Scientist: The target is the transcriptional regulator SbtR-like C-terminal domain-containing protein from Actinomycetes: MVRPVAGWVRRPISPPGHTGRWAESARRTAIDAEDPWAALTDFYQQALTGYARHRAMMENFALTWSVPDLDGIRQLRLVIEELCARAGAAGLLRPGVTTDDLLLLLLSLGHAVQITDECGPQMWNRLLRISLDGLRADHREPLPTDAAPDNVSRSLHK

The starting minibinder is: MSKSGLAVFTLFVLAYPAFEAASADLDLDEEEIRELFKEAMREVLKENPEIRESFLKGLSEEQLEEMVEQMAEQFAKEEAEAQ

Predicted starting complex, target first:
């Protein structure tokens, strides 16, 4: 079963008072996202654009609404795992890239957004494009070998 | 980013694309943006019970709903100003 990645929710959402035509259009776009590379890169672009636009709000809410350990990072990791698997199966992802690489990259780019907040979006957008280009399958240099498989992330309870 | 920041970040990152897809080609006012993003966050929490339960370890259900309402209000204010 292939979950649409462009919408990140299983059901389309429509504005209040709008008919199902908007919901159907959004659902069709998510279902018809046939390019696994575009799905992966759009996820990063959308996530970082939204974060950059709303970073102060999100940081304030994190401070105001105290929450313990987040099992929800696991859900974010699962979304990234699906994007990684689809791009890898299509032969579009650089050999050796892992879900953990992609998660760490997303979080690191979020930090880049934070530290360039006053510089405008061109700096973190450049880093994003450089990073995504580095993930392409046409790179010839192998990544450093991970000496130990991480079986903790494969726990059936997480 | 704190553990609380990761929870809010995860909710936002999953809700924002749904909002963008649903609002494409529409000229929404601030109230419509607020309701749409609120709905997007509610759908993320409904479809990802582990995210919802993570918030509920620190918040009551009423507090979680209040957080969602306040996030939607502030998000809509920022989106309307950006347009």
């Amino acid at each position: 079963m292939v979950r649409p990645v462009a919408g990140w929710v299983r059901r389309p959402i429509s504005p209040p008072g709008h008919t199902g035509r908007w919901a159907e259009s959004a659902r069709r776009t998510a279902i018809d996202a046939e390019d696994p590379w575009a799905a992966l890169t759009d996820f990063y672009q959308q996530a970082l654009t939204g974060y950059a636009r709303h970073r102060a709000m999100m940081e304030n809410f994190a401070l105001t609404w105290s929450v313990p350990d987040l099992d929800g990072i696991r859900q974010l990791r699962l979304v990234i795992e699906e994007l990684c698997a689809r791009a890898g199966a299509a032969g579009l992802l650089r050999p050796g890239v892992t879900t953990d690489d992609l998660l760490l990259l997303l979080l690191s780019l979020g930090h880049a957004v934070q530290i360039t907040d006053e510089c405008g979006p061109q700096m973190w957008n450049r880093l994003l494009r450089i990073s995504l280009d580095g993930l392409r399958a046409d790179h010839r240099e192998p990544l450093p070998t991970d000496a130990a498989p991480d079986n903790v992330s494969r726990s059936l309870h997480k | 980013m704190s553990k609380s920041g990761l929870a809010v970040f995860t909710l936002f990152v999953l809700a924002y694309p749904a909002f963008e897809a649903a609002s494409a080609d529409l000229d929404l006012d601030e109230e419509e943006i607020r309701e749409l993003f609120k709905e997007a966050m509610r759908e993320v929490l409904k479809e990802n019970p582990e995210i919802r339960e993570s918030f509920l370890k620190g918040l009551s259900e009423e507090q979680l709903e209040e957080m969602v309402e306040q996030m939607a209000e502030q998000f809509a204010k920022e989106e309307a100003e950006a347009q």

Colleague: Every structure and binding effect we discuss is a computational prediction, not a measurement.

Scientist: Binder A18 grazes target G7, V9 and I13, while binder E43 salt-bridges target R11 and rests against I13. Does A18M with E43Y make a better binder?

Colleague: No, it's predicted to be no different. M18 reaches target W8 and I13, but Y43 only brushes R11. The added packing may offset the lost bridge, or neither may matter much.

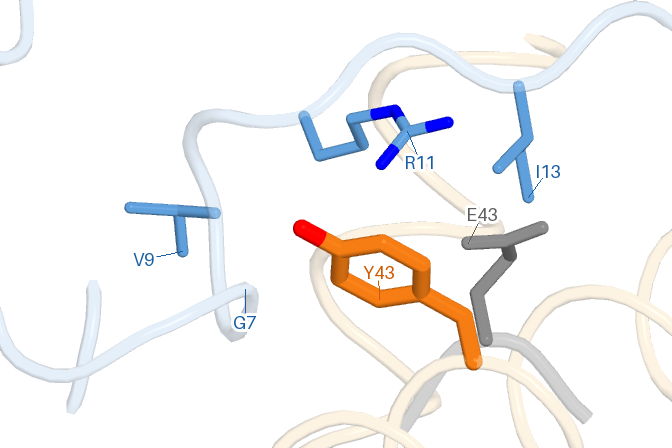
E43Y, with the old side chain gray, the new one orange, and target G7, V9, R11 and I13 blue. Dashes in these pictures mark polar contacts in a single prediction; the text counts only contacts that most of the models share.

Scientist: Binder K3 skims target D69 and L70, and binder A24 has no steady partner. What happens to binding with K3R and A24W?

Colleague: Predicted binding stays level. R3 hydrogen-bonds to the target backbone at L156 and K158, and W24 lies against target residues M1 through P4. Both patches are chain ends, perhaps too mobile to offer much grip.

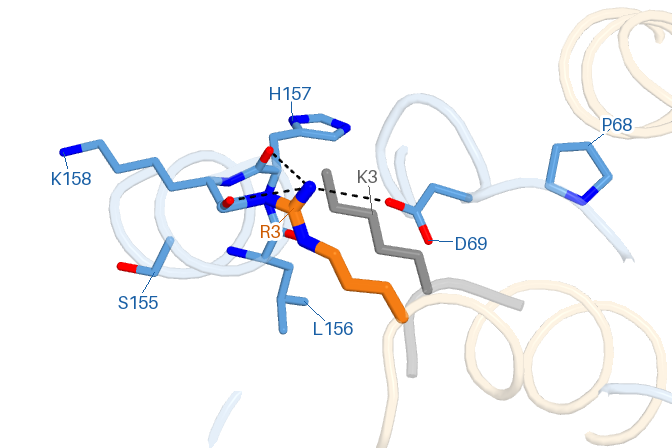
K3R, with target D69, L156 and K158.

Scientist: Binder M1 brushes target Y51, and binder S54 skims the target's V67–G72 stretch. Is the M1L, S54D variant a poorer binder than the current lead?

Colleague: No, an equivalent one, as modelled. L1 settles against target Y51 and L107, apparently to little effect, while D54 stays peripheral.

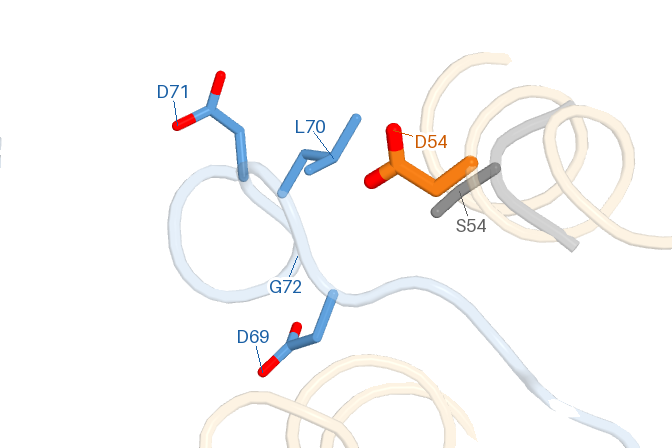
S54D, with target D69, L70, D71 and G72.

Scientist: In the binder's first helix, F9 nestles against target Y51, M58 and L76. In its third, F55 meets target V67. F9G with F55L: keep or toss?

Colleague: Toss; predicted binding worsens. G9 and L55 hardly reach the target. Lost hydrophobic packing probably hurts, and glycine may loosen the helix, though neither mutation is tested alone.

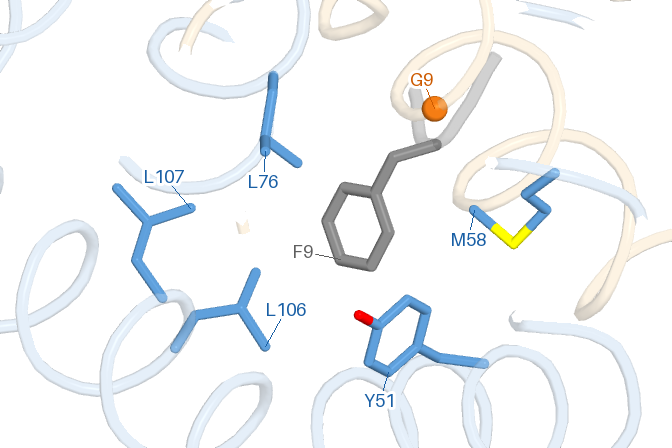
F9G, with target Y51, M58 and L76.

Scientist: Binder L14 leans on target V79, and binder E43 pairs with target R11. Do L14Y and E43K improve recognition?

Colleague: No, modelled recognition worsens. Y14 trades that packing for a hydrogen bond to target Q75's backbone, and K43 has no lasting contact. Tyrosine may fit poorly, or target R11 may repel the lysine.

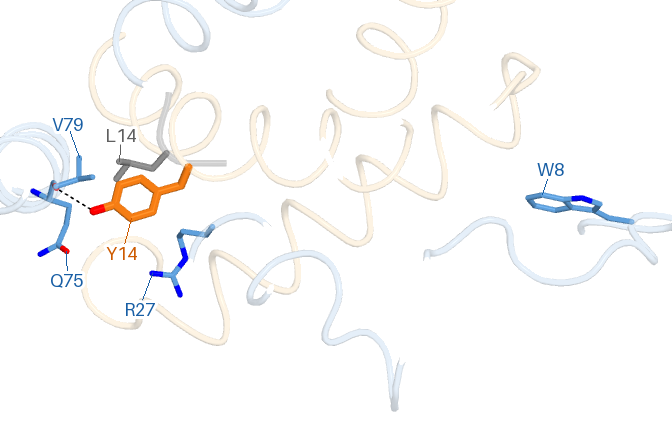
L14Y, with target Q75 and V79.

Scientist: Binder I51 touches target Q75, and binder M71, in the fourth helix, touches target F61. Do I51H and M71Y make a better binder?

Colleague: No, the prediction is about the same. H51 adds target G72, and Y71 adds target M57 and M58. Losses elsewhere, including binder Y16's hydrogen bond to target R53, may cancel those gains.

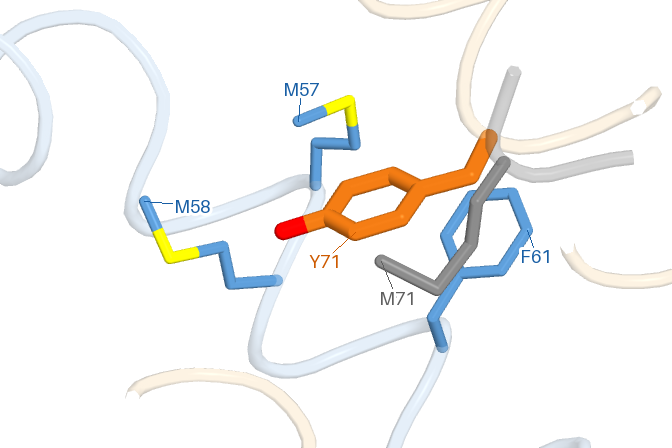
M71Y, with target M57, M58 and F61.

Scientist: Binder A7 has no regular contact, and binder I51 sits against target Q75. What happens with A7R and I51A?

Colleague: Binding is expected to deteriorate. R7 hydrogen-bonds to the target backbone at W65 and V67, but binder A51 and E50 both lose packing against target Q75. The new bonds may not repay that loss.

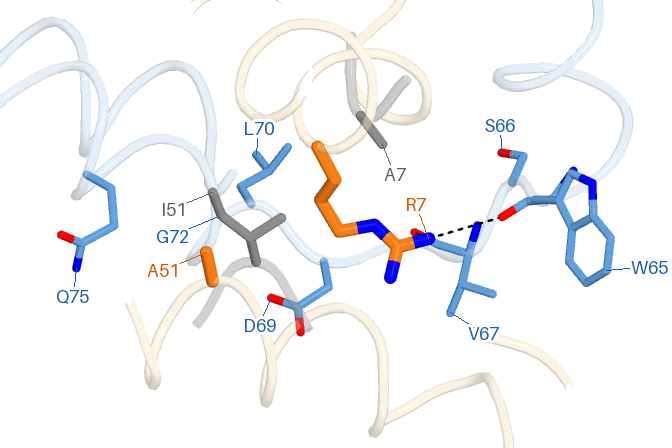
A7R and I51A, with target W65, V67, D69 and Q75.

Scientist: Binder V8 fits against target M58 and A62, and binder E78 hydrogen-bonds to target H54. Is the V8E, E78A variant a poorer binder?

Colleague: Yes, far poorer in the prediction. The binder shifts, and both positions nearly lose contact. Placing a charge on a greasy patch and removing a hydrogen bond could both be costly.

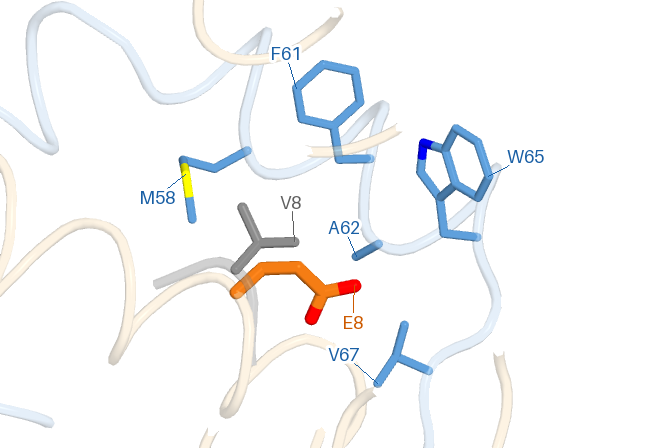
V8E, with target M58, F61 and A62.

Scientist: Binder G5 grazes target A62, and binder E43 still contacts target R11 and I13. G5A with E43Q: keep or toss?

Colleague: Keep; predicted binding improves, making this the current lead. A5 and Q43 only brush target A62 and G20, respectively, but the binder shifts, bringing its S4, A7 and V8 to target W65, V67 and F61. Alanine may steady the first helix, though the mutations' contributions can't be separated.

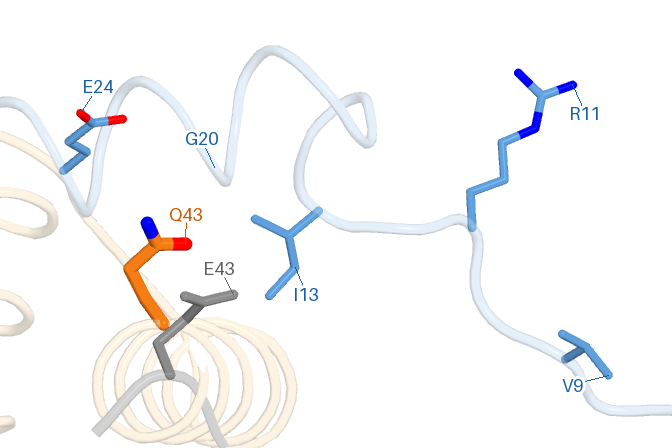
E43Q, with target R11, I13 and G20.

Scientist: Binder loop residue D29 has no steady partner, while binder E79 salt-bridges target R53 and hydrogen-bonds to H54. Do D29M and E79P improve recognition?

Colleague: No, computed recognition worsens greatly. Neither new residue holds onto the target. Proline removes those polar links and probably distorts the fourth helix.

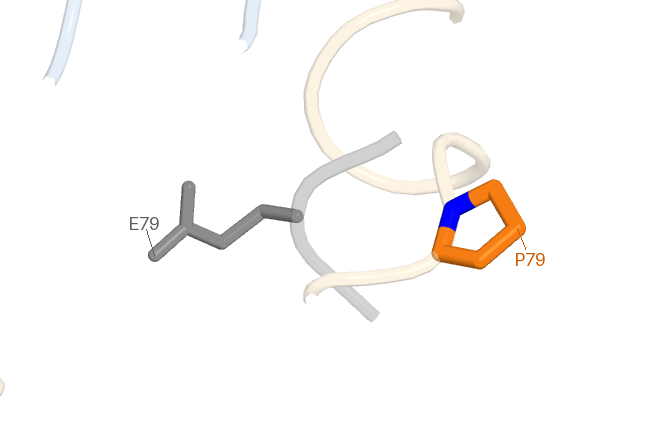
E79P, with the old binder laid onto the new pose and no target residue near enough to draw.

Scientist: Binder Y16 lies on target Q46 and G50 and hydrogen-bonds to R53. Binder F75 rests on target H54. Do Y16Q and F75N make a better binder?

Colleague: No, a worse one, as predicted. N75 gains a hydrogen bond to target H54, but Q16 disengages and the binder moves. The aromatic rings probably supply packing that smaller amides can't.

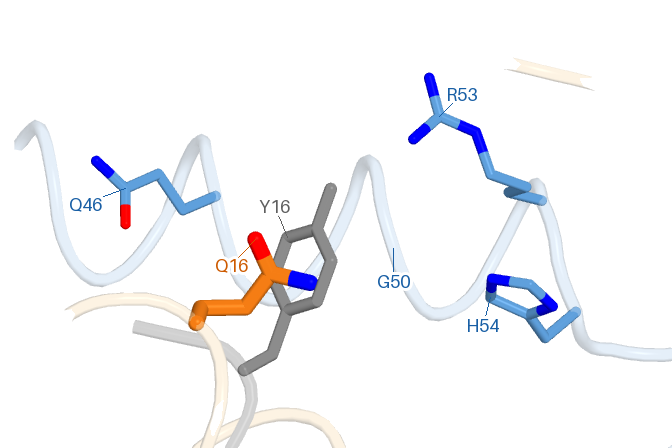
Y16Q, with target Q46, G50 and R53.

Scientist: Binder F9 now sits against target Y51, L106 and L107, and binder E47 skims target E24. What happens with F9I and E47Q?

Colleague: Predicted binding deteriorates. In a shifted pose, Q47 meets target V9 and bonds to R10's backbone. I9 touches target Y51 and M58 but misses both leucines, suggesting that phenylalanine's reach matters.

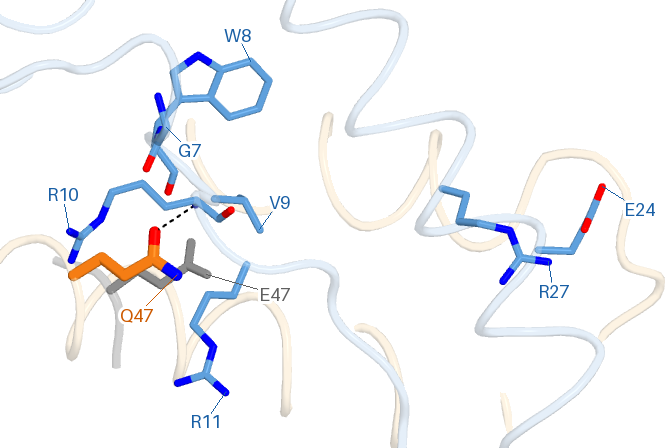
E47Q, with target V9, R10 and E24.

Scientist: Binder E35 lacks a stable contact, while binder F55 now spans target W65, V67, L70, G72 and I73. Is the E35M, F55W variant poorer than the current lead?

Colleague: No, it's computed to be equivalent. M35 stays unengaged, and W55 retains only target V67. The binder repositions, and gains such as its K57 bridging to target D71 may compensate.

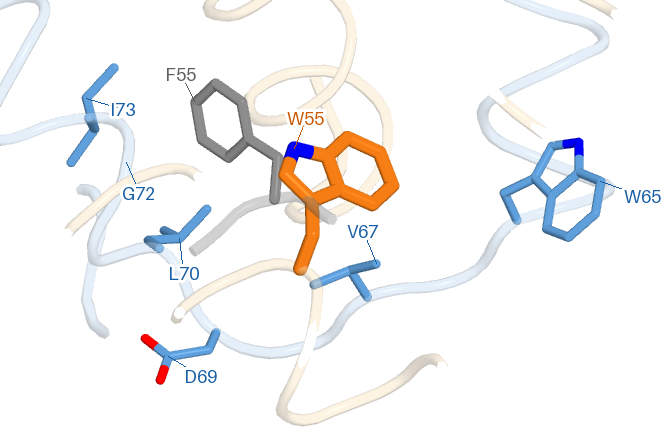
F55W, with target W65, V67 and L70.

Scientist: Binder V8 touches target M58, F61, A62 and W65, and binder P17 grazes target Q46. V8F with P17Q: keep or toss?

Colleague: Keep; predicted binding improves, and this becomes the current lead. As the pose adjusts, F8 lies against target F61, A62 and W65. Q17 reaches target G7, W8 and F43, hydrogen-bonding to F43's backbone. Aromatic packing, that bond and removing a helical proline could each contribute.

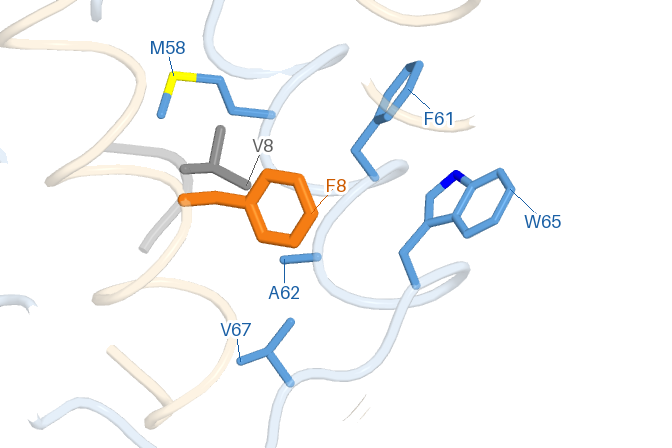
V8F, with target F61, A62 and W65.

Scientist: Binder V44 brushes target V9, and binder E78 touches and hydrogen-bonds to target H54. Do V44F and E78L improve recognition?

Colleague: No, predicted recognition is far worse. The binder shifts, and its F44 meets target W22. L78 still touches target H54 but can't hydrogen-bond to it. That echoes E78A and suggests the bond matters, although both candidates carry a second mutation.

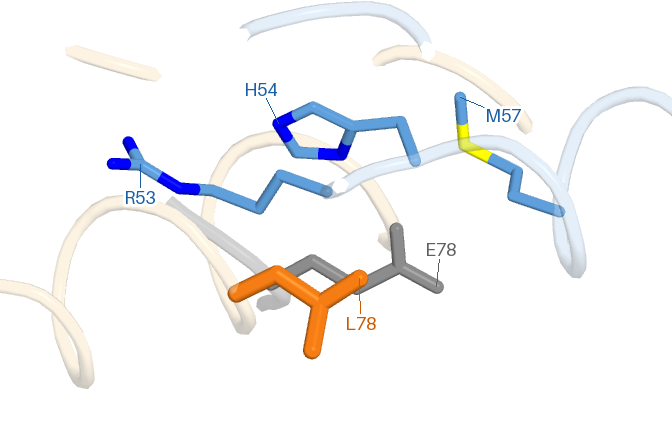
E78L, with target R53, H54 and M57.

Scientist: Which candidate is best overall?

Colleague: The one carrying G5A, V8F, P17Q and E43Q. It's predicted to bind far better than the start, with a confidently modelled interface: MSKSALAFFTLFVLAYQAFEAASADLDLDEEEIRELFKEAMRQVLKENPEIRESFLKGLSEEQLEEMVEQMAEQFAKEEAEAQ

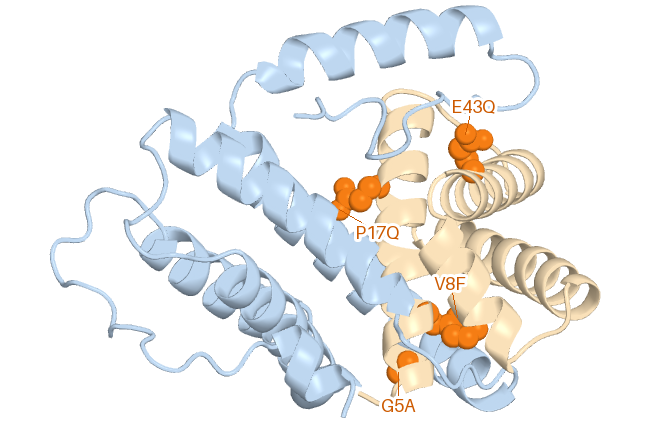
The final complex, with the target pale blue, the binder pale orange and the changed side chains as orange spheres.

Scientist: What does this target want from a binder?

Colleague: The predictions favor an aromatic face on the binder's first helix: F8 against target F61 and W65, F9 reaching target Y51 and nearby leucines, F12 on target M57 and M58, and Y16 over target Q46 and G50. Polar binder residues S4 and Q17 bond to the target backbone. On the fourth helix, they favor glutamates, with E78 and E79 holding target H54 and E79 also pairing with target R53. The binder's original salt bridge at position 43 looks dispensable.

They argue against charge at binder position 8, smaller side chains at 9, 16 or 51, and replacing either of those glutamates. Extra contacts with the target's chain ends bring no evident benefit. Because the mutations come in pairs, each single-position lesson remains an inference.